# A nanobody against a Commensalibacter tRNA-binding protein

The target is a tRNA-binding protein from Commensalibacter, possibly just one domain of it. The site spans strand residues including I18 to A22, Y29, K32 and E59, the helical A54 and E55, and loop residues such as R53 and L58.

Target sequence: MANPSPSFSFDIRAGTIIDATANSSLGSYLLKVNFGSIIGIRTCVLHTAPHIRAESLLEKHVCAIINFPEYKKNIKTLNTILLCMPDTHGHYVPIQPDHCIPNGGSLFS

Starting nanobody (VHH): QVQLVETGGGLVQAGGSLRLSCVASGGEFRILFPGWFRQAPGKERDFVAGINVKTGNTYYQDSVKGRFTISRDNAKNTVYLQMNSLKPEDTAVYYCKASIGGSDPYGGIDSVWGRGTLVTVSS

The two are predicted to dock like this:
């Protein structure tokens, strides 16, 4: 495929949650996610049920779009979108690899 | 209410060391994710180091890895940040943060912040 790049193409990477901070004004968590030393630590929003315990989030492996155009959420400027699916109650659950994937690992199809 | 108090900040020459302490008080709480953040003038508060108290795993911002060590003293309910080989770019107000698990299994995580302690590293 010769290749003009698409004008829009998501770069999806695996990372590890290393911090979670409740953001009660948004009904969410602000997560710090480690995507390895090249990409670094990024801030992601997780919209979740109030019953999710922080200990279940820490060290969880997740997937995110790391090249999203910058946007503001509250007073934060973000460029990373956590990939989630709604559960049976409509609460977002992060998509996870089945096995440990190195931080910064790329999604392939 | 849980309160966090940081101590140990001050003025130090480049290449020096400081040890920050964060003492938690104020009731029967389990501190789940103690950590340190810092805020340099004109910048956002940013992650420095964290520890998962259940597993003992530690996490560091790349710029401090190998120089800073987070640790915890369970008996004293205290979290430490040992800062070695300090550089002028480490100058900031350092904040202790804890994610507190309540007794409600359906409650979210509460995040509690200390008032901060100033670290100044002169060249």
């Amino acid at each position: 495929m010769a290749n003009p790049s698409p004008s829009f193409s998501f770069d999806i990477r695996a990372g590890t949650i290393i911090d979670a901070t409740a953001n009660s004004s948004l009904g969410s968590y602000l997560l710090k996610v480690n995507f390895g030393s090249i990409i670094g630590i990024r801030t992601c929003v997780l919209h979740t049920a109030p019953h999710i315990r922080a200990e279940s989030l820490l060290e969880k492996h997740v997937c995110a779009i790391i090249n999203f155009p910058e946007y503001k959420k509250n007073i934060k400027t973000l460029n990373t979108i956590l990939l989630c699916m709604p559960d049976t109650h409509g609460h977002y659950v992060p998509i996870q690899p089945d096995h440990c994937i190195p931080n910064g690992g790329s999604l392939f199809s | 209410q849980v309160q966090l108090v940081e101590t140990g900040g001050g003025l130090v020459q480049a290449g020096g060391s400081l040890r920050l302490s964060c003492v938690a008080s104020g009731g029967e709480f389990r501190i789940l994710f103690p950590g340190w953040f810092r805020q340099a003038p004109g910048k956002e508060r940013d992650f420095v180091a964290g520890i998962n108290v259940k597993t003992g795993n530690t996490y560091y911002q790349d710029s401090v890895k190998g120089r800073f060590t987070i640790s915890r003293d369970n008996a004293k309910n205290t979290v430490y940040l040992q800062m070695n080989s300090l550089k002028p770019e480490d100058t900031a107000v350092y904040y202790c943060k804890a994610s507190i698990g309540g007794s409600d299994p359906y409650g979210g995580i509460d995040s509690v912040w200390g008032r901060g302690t100033l670290v100044t590293v002169s060249s």

Numbering runs sequentially along each chain, with no antibody scheme. All structures and binding effects here are computed, not measured in a laboratory. Each candidate edits the incumbent, the best design so far. The starting nanobody has no reliably modelled pose.

## The loops facing the site

Predicted affinity class for S99→N: greatly improved. The nanobody now settles into a pose, with N99 in CDR3 hydrogen bonding to the backbone of target A20. Asparagine reaches farther than serine, which plausibly lets it anchor the loop to this strand. The candidate becomes the incumbent.

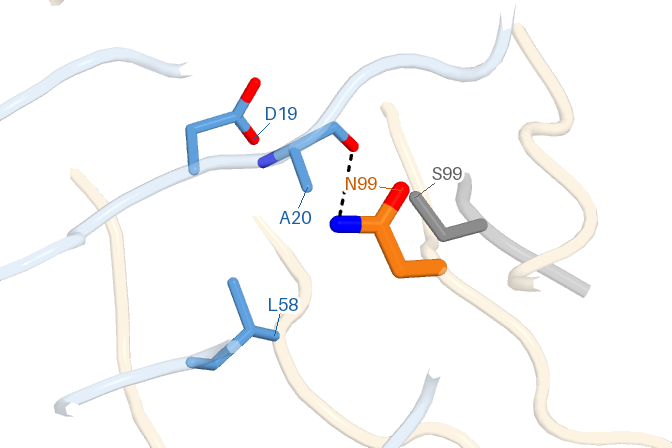
S99→N beside target D19, A20 and L58, with the old side chain gray, the new one orange and target residues blue. The close-ups each come from a single predicted structure, whose polar contacts are dashed; the description keeps to bonds found in a majority of the models.

T55→S vs. the incumbent: predicted to be equivalent. In CDR2, T55 only grazes target E59, whereas S55 hydrogen bonds to it. The new bond brings no clear benefit, and the edit is not kept.

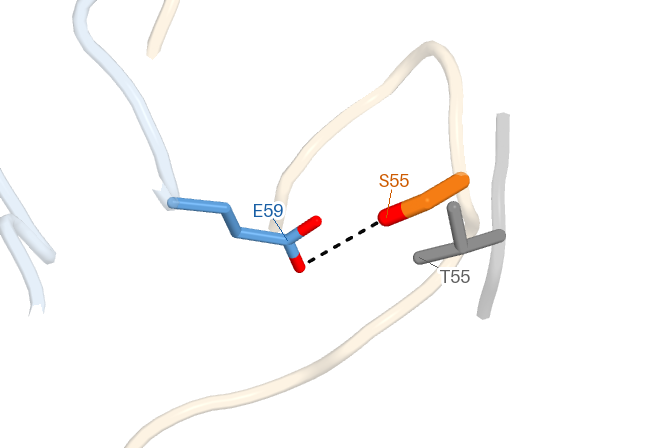
T55→S beside target E59.

A quick pass on R30→H with G108→E suggests badly hurt binding. Before the edits, R30 in CDR1 brushes target E55 and G108 in CDR3 brushes target Y29. Afterwards there is no dependable pose. Losing a positive charge near E55 or crowding the glycine's position could be responsible, but the effects cannot be separated.

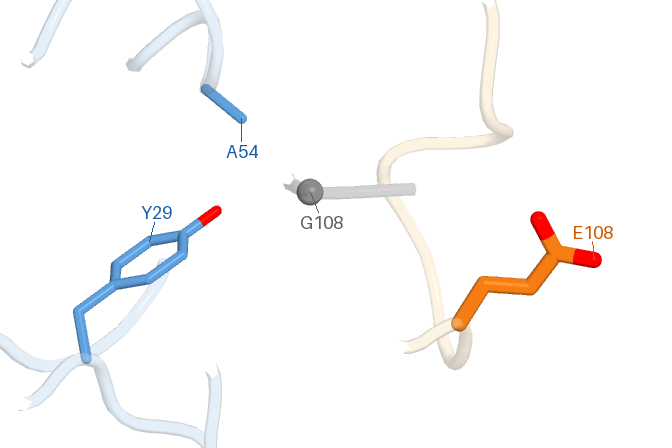
G108→E laid onto the earlier design's pose, with target Y29 and A54.

## CDR3 beside target A20 to A22

Predicted affinity class for S111→G: compromised. Binder S111 lightly touches target A20, T21 and A22. Glycine keeps only the touch on T21, and binder Y106 loses its packing against target P50. A more flexible CDR3 may explain that distant loss.

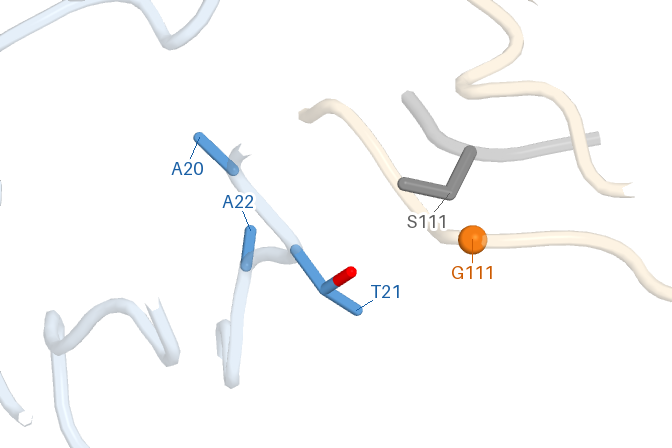
S111→G beside target A20, T21 and A22.

S111→R vs. the incumbent: predicted to be much weaker. The serine's light contacts give way to a model with no trustworthy pose. Together with the glycine result, this suggests that the position suits a small side chain. S111 stays.

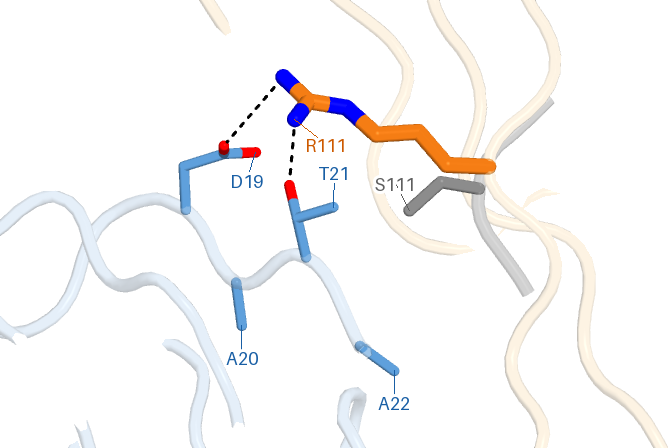
S111→R beside target D19, A20, T21 and A22.

## Around target E55 and E59

On a quick pass, N52→S seems to help predicted binding. In CDR2, N52 both hydrogen bonds to and packs against target E59, and serine keeps just the bond. Binder F33 and T55 gain packing on E59, and N99 on target L58, though binder I109 loses its packing on target A54. The smaller residue probably lets its neighbors sit closer. This candidate is the new incumbent.

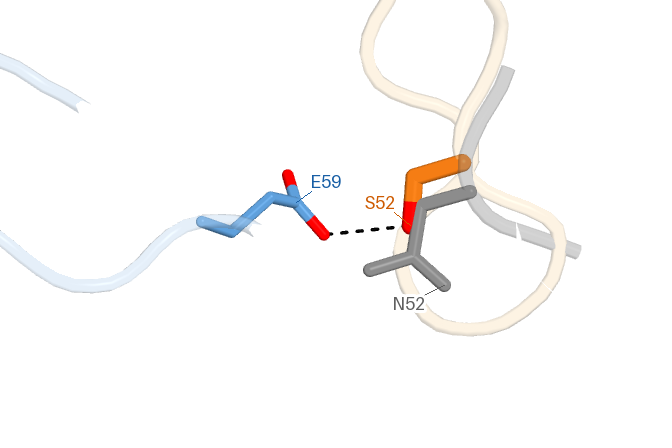
N52→S beside target E59.

Predicted affinity class for G101→K: severely compromised. G101 in CDR3 skims target R53, while lysine packs against target E55. Binder I109 regains target A54, but binder R30 loses its salt bridge to E55. The lysine may displace an existing charge partner without adequately replacing it.

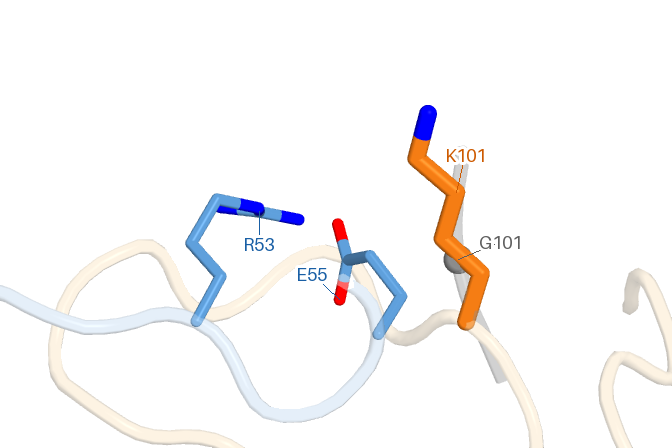
G101→K beside target R53 and E55.

Y59→F vs. the incumbent: predicted to be far weaker. Binder Y59 in CDR2 rests against target I18 and hydrogen bonds to target E59. Phenylalanine keeps the ring but lacks the hydroxyl, and no convincing pose remains. That points to the hydrogen bond as an important anchor.

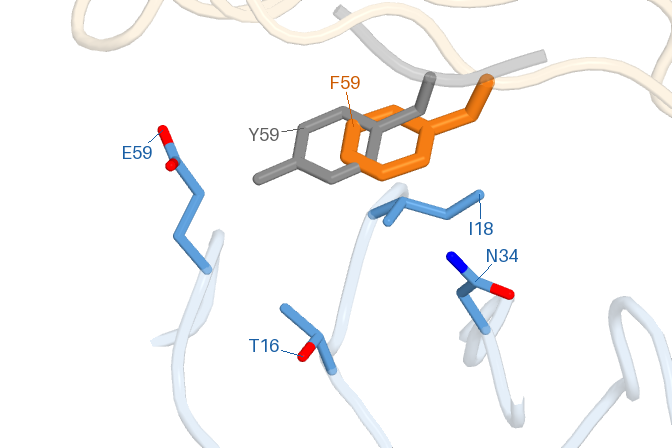
Y59→F beside target T16, I18, N34 and E59.

A quick pass on F33→M with T55→S predicts better binding. Like the phenylalanine, M33 in CDR1 packs against target I18, L58 and E59. Binder S55 keeps the hydrogen bond that T55 now makes to E59, but not its packing. Binder L32 gains contact with target L58, and the backbone of binder G102 bonds to target E55.

Flexible methionine may fit this patch better than a rigid ring. However, it is never tested alone, and the neutral T55→S result comes from an earlier incumbent, so neither edit can take sole credit. Both are carried forward.

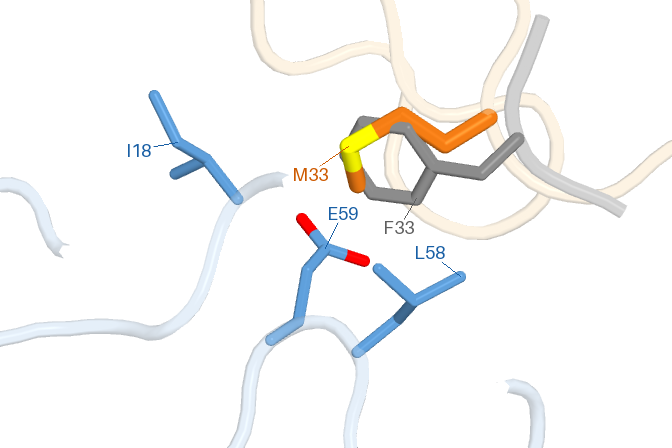
F33→M beside target I18, L58 and E59.

Predicted affinity class for Y59→R: severely compromised. Arginine could in principle pair with target E59, yet the model finds no secure pose. It apparently cannot reproduce the way tyrosine lays a ring on target I18 while placing a hydroxyl at E59.

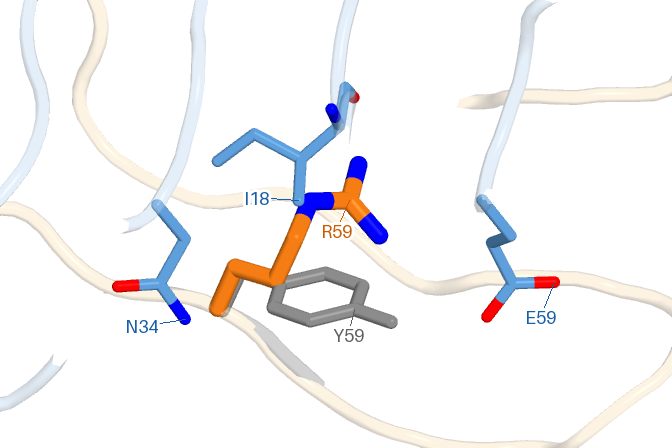
Y59→R laid onto the earlier design's pose, with target I18, N34 and E59.

## Target A20, A54 and the CDR2 contact

N99→M vs. the incumbent: predicted to be much weaker. Binder N99 bonds to the backbone of target A20 and packs against target A54 and L58. Methionine packs against A20 and L58 but makes no such bond, and binder D110 loses its packing on target Y29. Nonpolar contact seems a poor substitute for the amide.

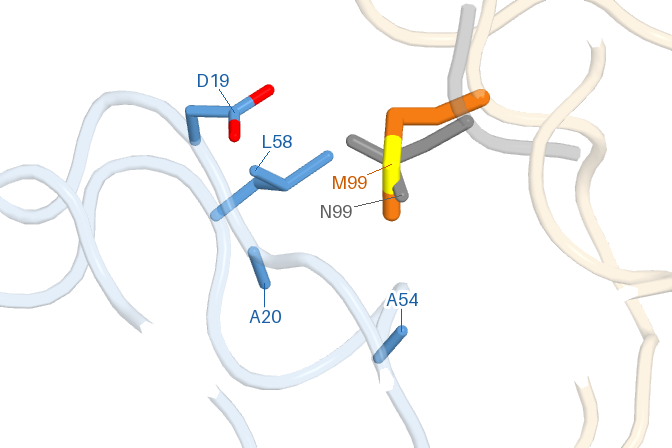
N99→M beside target D19, A20, A54 and L58.

On a quick pass, K54→P seems to hurt predicted binding badly. Binder K54 makes only marginal contact with target E59, yet proline leaves no reliable pose. So slight a contact does not explain the result. Proline may distort CDR2, or the lysine's charge may matter near the glutamate.

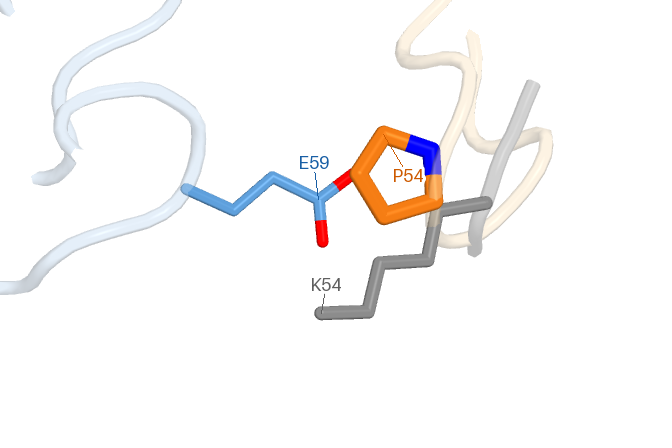
K54→P beside target E59.

Predicted affinity class for P34→L with G101→A: essentially unaltered. Binder position 34 has no stable target contact either way, and the faint contact of position 101 moves from target E55 to A54. Binder N99 gains a hydrogen bond to target D19, binder Y106 packs on target R53, and the backbone of binder I109 bonds to target Y29.

In exchange, binder M33 loses its packing on target E59, N99 its packing on A54, and binder G102 its bond to E55. These shifts appear to cancel, and neither edit is kept.

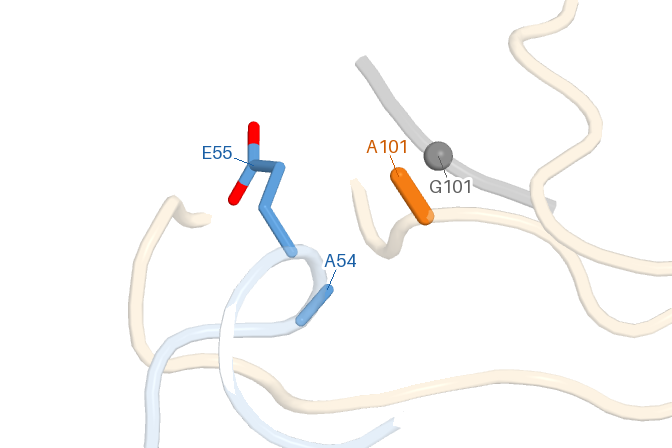
G101→A beside target A54 and E55.

S52→T vs. the incumbent: predicted to be far weaker. Binder S52 hydrogen bonds to target E59, whereas threonine only packs against it. Binder M33 loses E59 and N99 loses target A54 and L58, although binder I109 picks up A54. The added methyl probably crowds a tight spot, consistent with serine also outperforming asparagine.

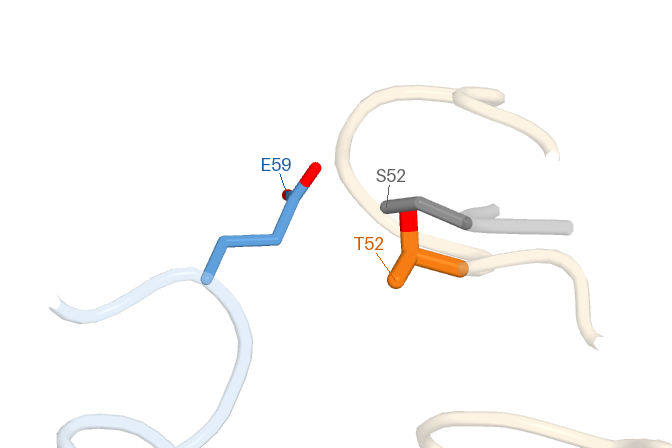
S52→T beside target E59.

A quick pass on S55→N with Y59→M predicts a large loss of binding. Both original residues hydrogen bond to target E59, and binder Y59 also covers target I18. The candidate has no dependable pose. Losing the tyrosine would fit the other edits at that position, but S55→N may also contribute.

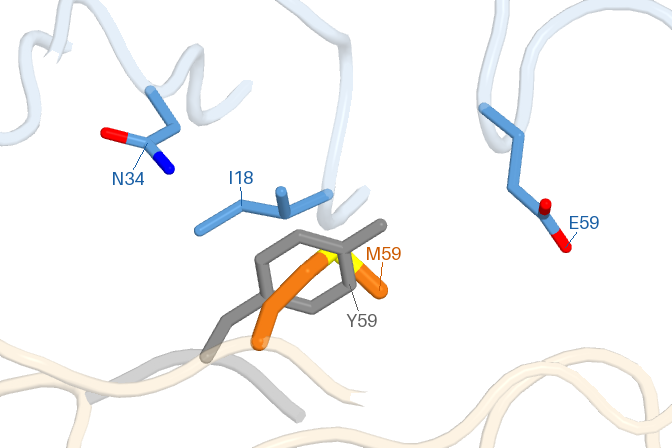
Y59→M beside target I18, N34 and E59.

Predicted affinity class for N99→D: severely compromised. Binder N99 holds the backbone of target A20 and touches target A54 and L58, but with aspartate no pose is credible. Aspartate has nearly the same shape, yet it cannot donate a hydrogen bond and brings negative charge near target D19. Either difference could account for the loss.

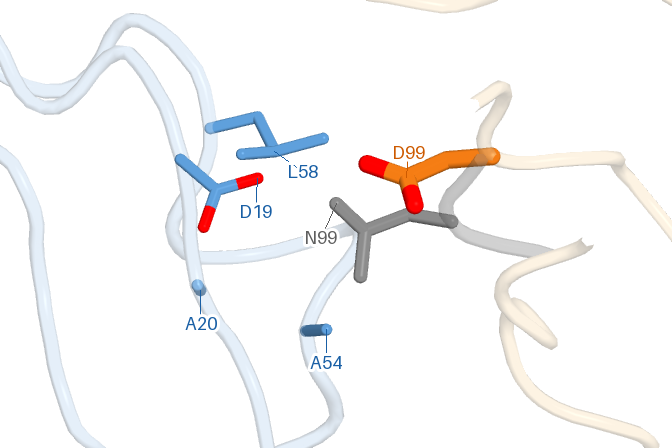
N99→D beside target D19, A20, A54 and L58.

## The whole interface

The best design carries F33→M, N52→S, T55→S and S99→N. It is predicted to bind far better than the start, with moderate confidence in the modelled interface.

Final nanobody: QVQLVETGGGLVQAGGSLRLSCVASGGEFRILMPGWFRQAPGKERDFVAGISVKSGNTYYQDSVKGRFTISRDNAKNTVYLQMNSLKPEDTAVYYCKANIGGSDPYGGIDSVWGRGTLVTVSS

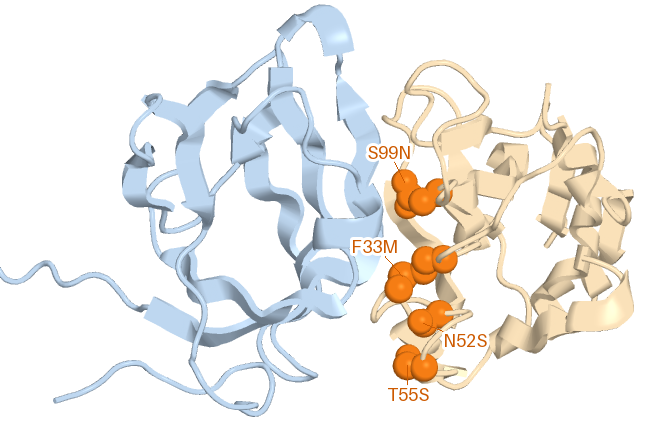
The final complex, with the target pale blue, the binder pale orange and side chains that differ from the start as orange spheres.

The predictions favor a neutral amide at binder position 99, bonded to the backbone of target A20. They also favor surrounding target E59 with hydrogen bond donors, supplied by binder S52, S55, N57 and Y59. Position 52 does best with serine, and position 59 with tyrosine's ring and hydroxyl together. Nonpolar side chains cover the adjoining patch, with binder M33 on target I18 and L58, L32 on L58, and framework F47 on I18 and I41.

Complementary charges complete the modelled interface, though none is tested by a single edit. Binder R30 pairs with target E55, binder K97 with target D19, and binder D104 and D110 with target R53. Framework E44 and D46 meet target K76 and K32, respectively.

On the binder, the predictions argue against replacing N99 or Y59, enlarging S52, putting proline at 54 or glycine at 111, and adding long basic side chains at 101 or 111.